# A nanobody against a Cellvibrio RelE/ParE family toxin

The target was a type II toxin-antitoxin system RelE/ParE family toxin from Cellvibrio.

Target sequence: MMATFYFTEQAEKDLEAIIDFTVQRWGAAQSHNYIDDLEVLAQILADNPLLGAEREELSQGLRSFPYQSHLLFYVLQKDGITIVRVLHTSVDVVRYF

Starting nanobody, numbered sequentially along the chain: QVQLQESGGGLVQPGGSLRLSCAASGRLPSKYYMSWFRQAPGKEREFVAVAVDPRGTTFYADSVQGRFTVSRDDAKNTVYLQMNSLKPEDTAVYYCAIRERIGGLATSYYWGQGTQVTVSS

The two are predicted to dock like this:
Amino acid sequence: MMATFYFTEQAEKDLEAIIDFTVQRWGAAQSHNYIDDLEVLAQILADNPLLGAEREELSQGLRSFPYQSHLLFYVLQKDGITIVRVLHTSVDVVRYF
Amino acid sequence: QVQLQESGGGLVQPGGSLRLSCAASGRLPSKYYMSWFRQAPGKEREFVAVAVDPRGTTFYADSVQGRFTVSRDDAKNTVYLQMNSLKPEDTAVYYCAIRERIGGLATSYYWGQGTQVTVSS
Repeated sequence: MMATFYFTEQAEKDLEAIIDFTVQRWGAAQSHNYIDDLEVLAQILADNPLLGAEREELSQGLRSFPYQSHLLFYVLQKDGITIVRVLHTSVDVVRYF
Repeated sequence: QVQLQESGGGLVQPGGSLRLSCAASGRLPSKYYMSWFRQAPGKEREFVAVAVDPRGTTFYADSVQGRFTVSRDDAKNTVYLQMNSLKPEDTAVYYCAIRERIGGLATSYYWGQGTQVTVSS
């Protein structure tokens, strides 16, 4: 009944880099808050998969949603979403798709 | 066990403002987030906004970004939705919802009864 979300291996690596940077700059508590809030957002997107902006110009079926200084990129699945990348808003996203 | 009561709906002209309230009572989870959804006639219920926690983390549907503000007053177990620059397309029944945060697993929403918002010239 509940929609689910998954992260790809690459999205997990993206998050690890963000977590490392966040811990180094603002400490462990801020890193925990970032991840906790990201999980809430991921569930909201899983429940409402059309919320993100269509990014067909990058890849078929791709959508994005902003989260702090990053963009979450995801695709729809039968009963939820898969988050494929978490990229800083300043990167040239075309190079990643 | 948790009970939600929305209030503050009504009739308003385009460009106007309304503030919705949702008071929670009963047995509240230790960790939870509160959301607003809306349903226009003949349409599916859609996400509007979420107040993740008292620290002020919020997310909004694109259609309301910059016009609506969600906030929590945990002393009163109440979430608010300040709606500015209202448009006719914002006309809907607005529902408050609570969802427990359980270590990455989501539970079902607990829903309020809804409050009608009508934006009409």

All structures and binding effects described here were computed, not measured.

## 1. Proline in place of Ala106

In this binder, proline in place of Ala106 made little difference to predicted binding. The alanine, in CDR3, rested against the target's Gln43. Proline kept that contact and also reached the target's Met2, but the addition brought no clear benefit. The starting design remained the reference, the best design so far.

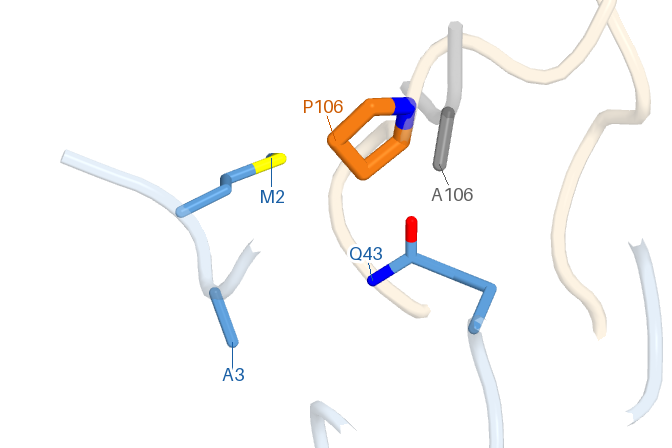
Proline in place of Ala106 near target Met2, Ala3 and Gln43, with the old side chain gray, the new one orange and the target's residues blue. Throughout, dashed lines are the polar contacts of just the one model drawn; the text follows the consensus of the predictions, so the two can differ.

## 2. Lysine in place of Thr57

Per the model, lysine in place of Thr57 severely impaired recognition of the target. This CDR2 threonine lay against the target's helical Asp37 and hydrogen-bonded to it. With lysine, the complex could not be modelled reliably. A positive charge might seem a natural partner for aspartate, but the long side chain probably could not reproduce threonine's close fit.

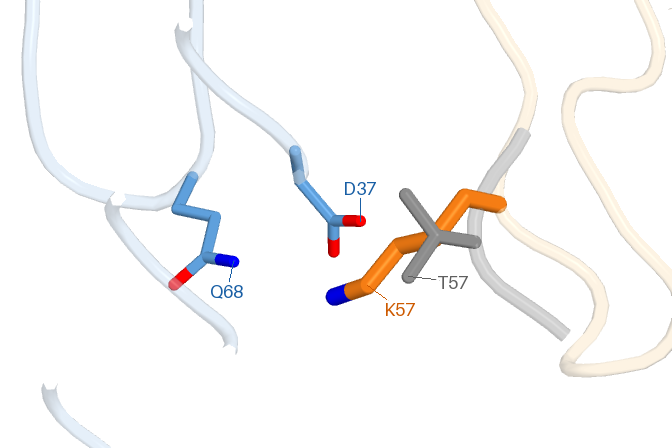
Lysine in place of Thr57, with target Asp37 and Gln68.

## 3. Glutamate in place of Tyr33

With glutamate in place of Tyr33, predicted binding went down. The CDR1 tyrosine covered the target's Val40, whereas glutamate only grazed it. A charged carboxylate is a poor substitute for an aromatic ring beside a nonpolar side chain, which likely explains the loss.

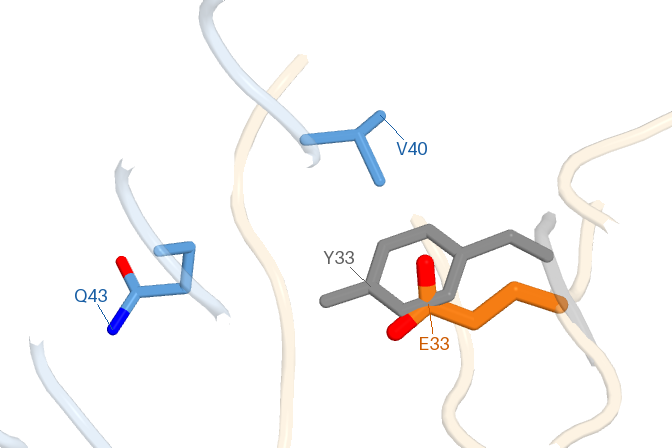
Glutamate in place of Tyr33, with target Val40 and Gln43.

## 4. Tyrosine in place of Val52

Here tyrosine in place of Val52 sharply lowered predicted binding. The CDR2 valine also nestled against the target's Val40, and the candidate yielded no trustworthy binding geometry. Although an aromatic ring served that target residue from position 33, there was probably too little room for one at 52.

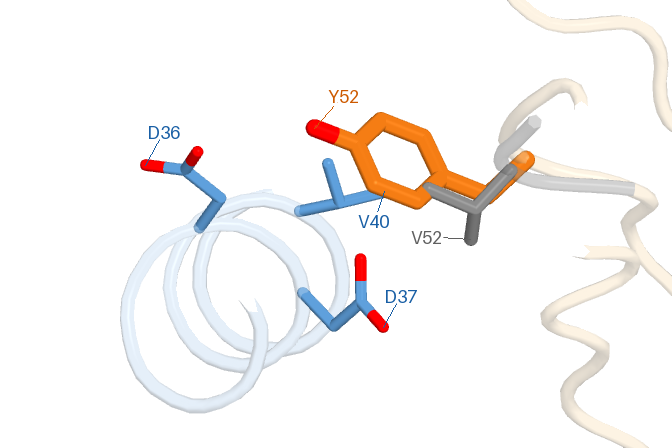
Tyrosine in place of Val52, with target Asp36, Asp37 and Val40.

## 5. Isoleucine in place of Phe59

With isoleucine in place of Phe59, the binder was expected to underperform the reference. The CDR2 phenylalanine bridged the target's helical Leu41 and Tyr67, on a strand. Isoleucine kept Leu41 but exchanged Tyr67 for the target's Phe65. Elsewhere, the binder's Val52 met target Asp37, while its Ala106 lost target Gln43. These shifts suggest that the interface settled less favorably without the broad, flat ring.

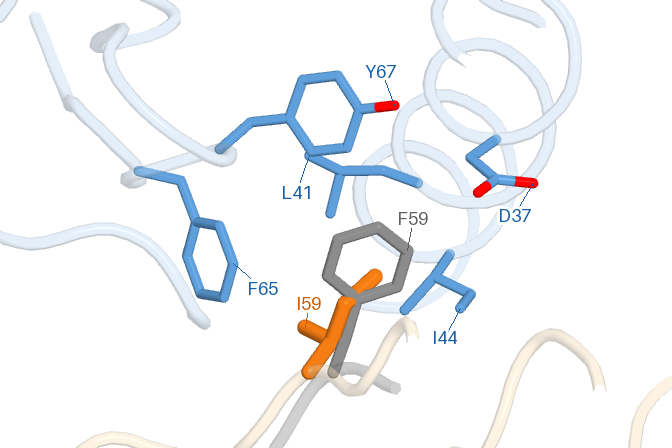
Isoleucine in place of Phe59, with target Asp37, Leu41, Ile44, Phe65 and Tyr67.

## 6. Histidine in place of Tyr109

In this binder, histidine in place of Tyr109 reduced predicted binding. Both side chains at this CDR3 position made only glancing contact with the target's Asp47, so the contacts did not explain the drop.

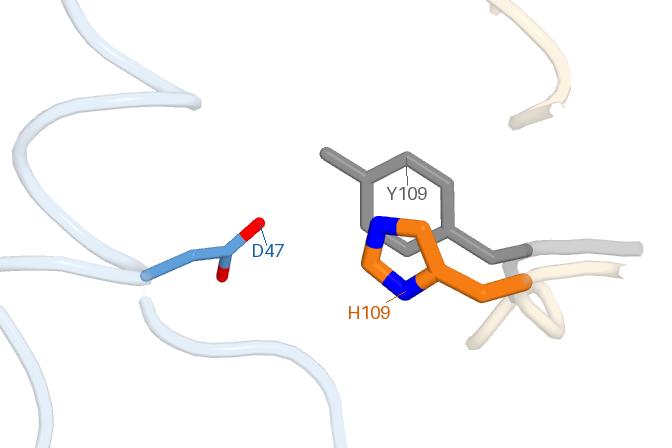
Histidine in place of Tyr109, with target Asp47.

## 7. Arginine in place of Tyr109

Per the model, arginine in place of Tyr109 greatly weakened recognition of the target. Tyrosine had only brushed the target's Asp47, and although arginine can pair with aspartate, no dependable complex emerged. Since histidine also fared poorly, the tyrosine may have mattered for supporting the CDR3 loop.

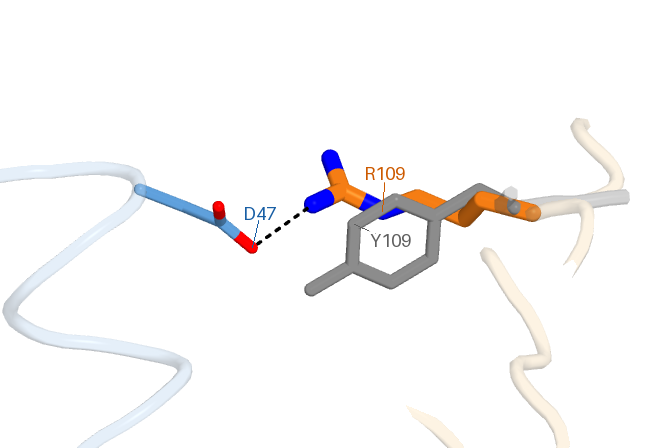
Arginine in place of Tyr109, with target Asp47.

## 8. Asparagine in place of Thr57

With asparagine in place of Thr57, predicted binding fell. Asparagine can donate hydrogen bonds, but the candidate's placement was too uncertain to show whether it replaced threonine's bond to the target's Asp37. Together with the lysine result, this suggested that threonine's compact, branched shape mattered as well as its polarity.

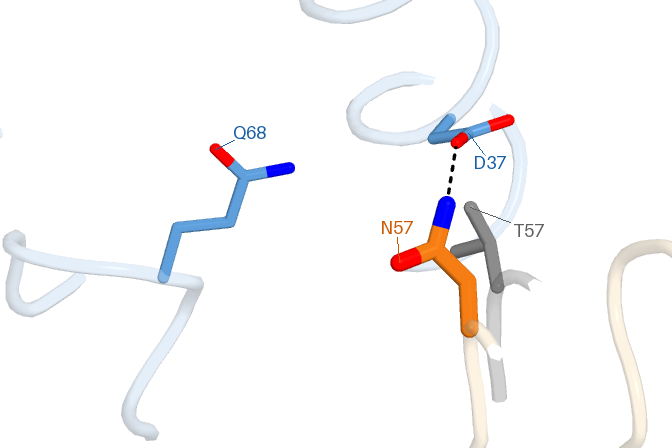
Asparagine in place of Thr57, with target Asp37 and Gln68.

## 9. Proline in place of Ser108

Here proline in place of Ser108 raised predicted binding. The CDR3 serine scarcely reached the target's Met2, a loop residue, whereas proline sat against it. Proline's nonpolar ring suits methionine, and its restricted backbone may also have steadied CDR3. This candidate became the reference, carrying Pro108 forward.

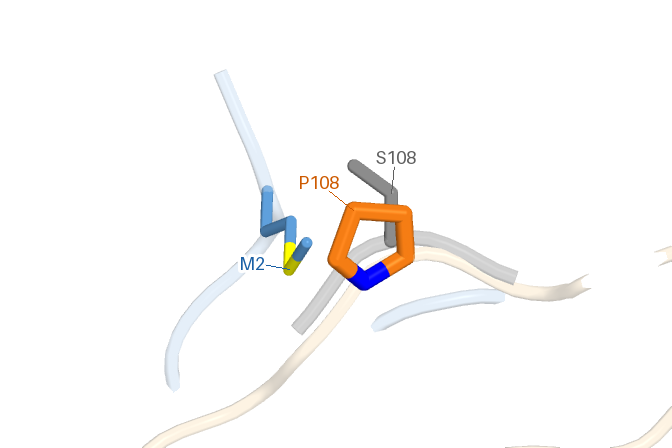
Proline in place of Ser108, with target Met2.

## 10. Valine in place of Phe59

With valine in place of Phe59, the binder was predicted to fall far behind the new reference. Phenylalanine had spanned the target's Leu41 and Tyr67, and with valine the model found no convincing arrangement. Like isoleucine, valine is hydrophobic but lacks a ring, and it probably covered too little of this patch.

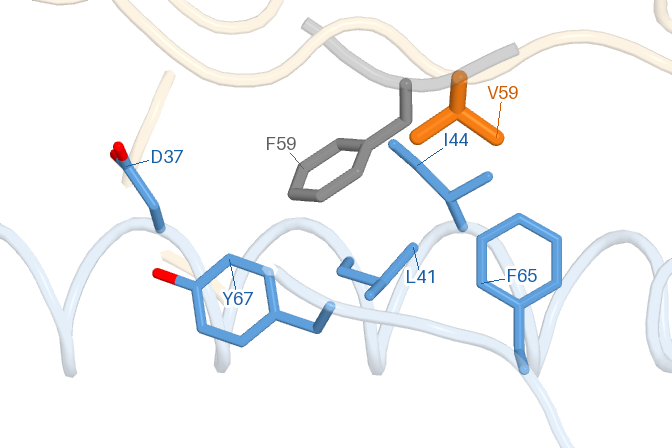
Valine in place of Phe59, with target Asp37, Leu41, Ile44, Phe65 and Tyr67.

## 11. Proline in place of Ala106

In this binder, which now carried Pro108, proline in place of Ala106 again left predicted binding about the same. The reference's alanine touched both Met2 and Gln43 of the target, while proline touched only Met2. Neither gaining a contact earlier nor losing one now had much effect, suggesting a tolerant position. The mutation was not kept.

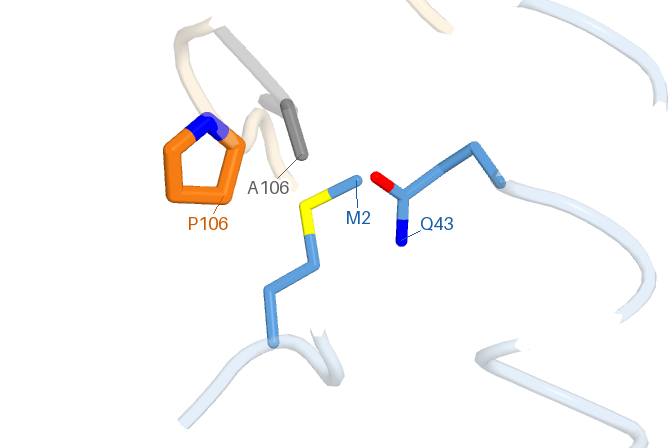
Proline in place of Ala106, with target Met2 and Gln43.

## 12. Methionine in place of Phe59

Per the model, methionine in place of Phe59 badly impaired recognition of the target. No reliable structure remained to compare with phenylalanine's contacts to target Leu41 and Tyr67. Methionine is long and nonpolar, so reach alone was apparently not enough without a rigid aromatic face.

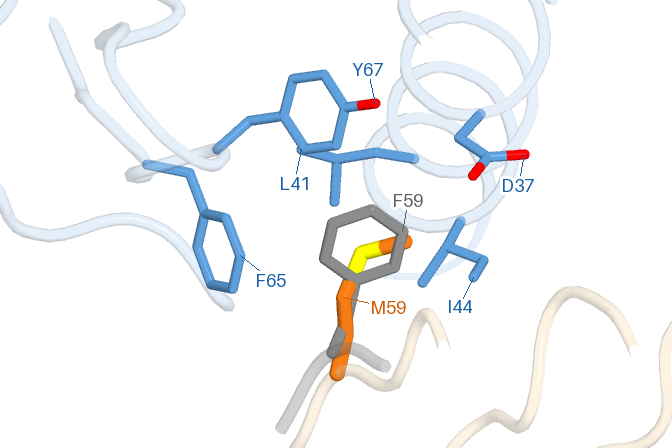
Methionine in place of Phe59, with target Asp37, Leu41, Ile44, Phe65 and Tyr67.

## 13. Phenylalanine in place of Arg101

With phenylalanine in place of Arg101, predicted binding declined. This CDR3 arginine leaned on the target's Val40 and hydrogen-bonded to the backbone of its Asp36. Phenylalanine touched both residues but could not donate that bond. Losing the bond, along with a positive charge beside an acidic helix, probably outweighed any nonpolar gain.

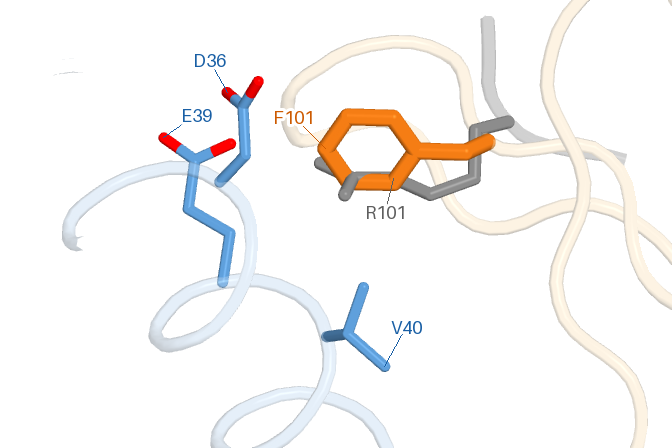
Phenylalanine in place of Arg101, with target Asp36, Glu39 and Val40.

## 14. Lysine in place of Arg55

Here lysine in place of Arg55 lowered predicted binding. In the reference, this CDR2 arginine lay along the target's Asn33, hydrogen-bonded to it and formed a salt bridge with target Asp37. Lysine kept the charge but only skimmed Asn33 and lost both bonds. Arginine's broad guanidinium group was likely needed to engage the two partners at once.

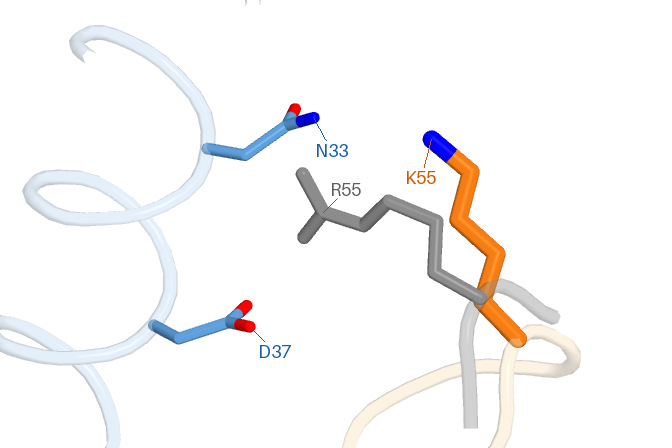
Lysine in place of Arg55, with target Asn33 and Asp37.

## 15. Asparagine in place of Asp53

With asparagine in place of Asp53, the binder was predicted to outbind the reference by a wide margin. The CDR2 aspartate had held a negative charge close to the target's Asp37. Asparagine, similar in size but neutral, hydrogen-bonded to that residue instead. Turning a repulsion into an attraction with little change in shape plausibly explained the gain. This candidate, carrying Asn53 and Pro108, became the reference.

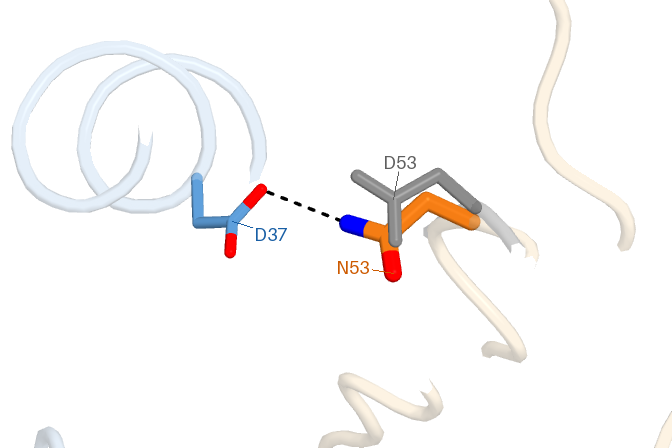
Asparagine in place of Asp53, with target Asp37.

## 16. Leucine in place of Phe59

In this binder, leucine in place of Phe59 greatly reduced predicted binding. Phenylalanine still contacted the target's Leu41 and Tyr67 in the reference, whereas the leucine candidate could not be placed with confidence. Every aliphatic or sulfur-containing substitute had fared worse, reinforcing the inference that this patch preferred an aromatic ring.

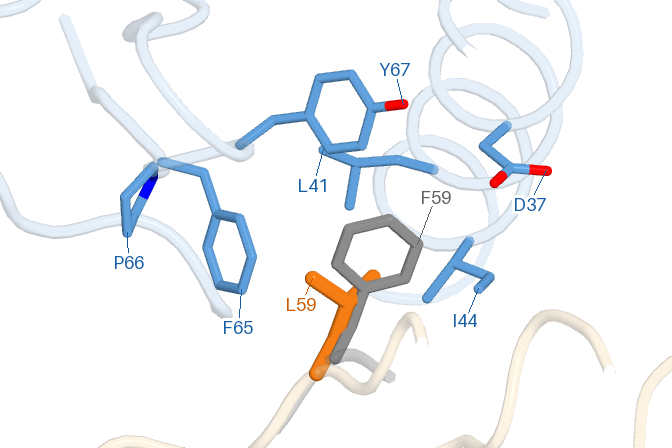
Leucine in place of Phe59, with target Asp37, Leu41, Ile44, Phe65, Pro66 and Tyr67.

## What the predictions favor

The best design was candidate 15, with asparagine in place of Asp53 and proline in place of Ser108. Its interface was modelled confidently, and its predicted binding was far better than that of the starting design.

Final sequence: QVQLQESGGGLVQPGGSLRLSCAASGRLPSKYYMSWFRQAPGKEREFVAVAVNPRGTTFYADSVQGRFTVSRDDAKNTVYLQMNSLKPEDTAVYYCAIRERIGGLATPYYWGQGTQVTVSS

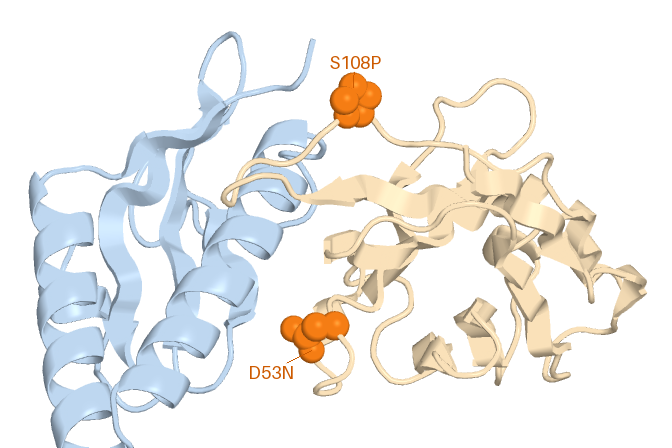
The whole final complex, with the target pale blue, the binder pale orange and the side chains that differ from the start as orange spheres.

The predictions favor precisely placed hydrogen-bond donors and positive charges along the target's acidic helix. Target Asp37 accepted hydrogen bonds from the binder's Asn53 and Thr57 and formed a salt bridge with Arg55, which also held target Asn33. The binder's Arg101 engaged the target's Asp36 backbone and, in the final design, Glu39, while its Arg99 paired with target Asp47.

On the nonpolar surface, they favor side chains of matching shape. Target Val40 was covered by the binder's aromatic Tyr33 and small Val52, and target Leu41 and Tyr67 by the ring of Phe59. The binder's Val50 and framework Phe47 met target Ile44, with Phe47 also reaching Asn48 and Leu51, though neither binder position was varied. In CDR3, proline was preferred at 108, although its Met2 contact was not among those of the final interface. Tyrosine was preferred at 109, and position 106 accepted alanine or proline.

The predictions argue against negative charge at binder positions 33 and 53, a bulky ring at 52, a non-aromatic residue at 59, and replacing Thr57, Arg55 or Arg101. A positive charge near one of the target's aspartates is not enough by itself: the favored side chain also has to fit.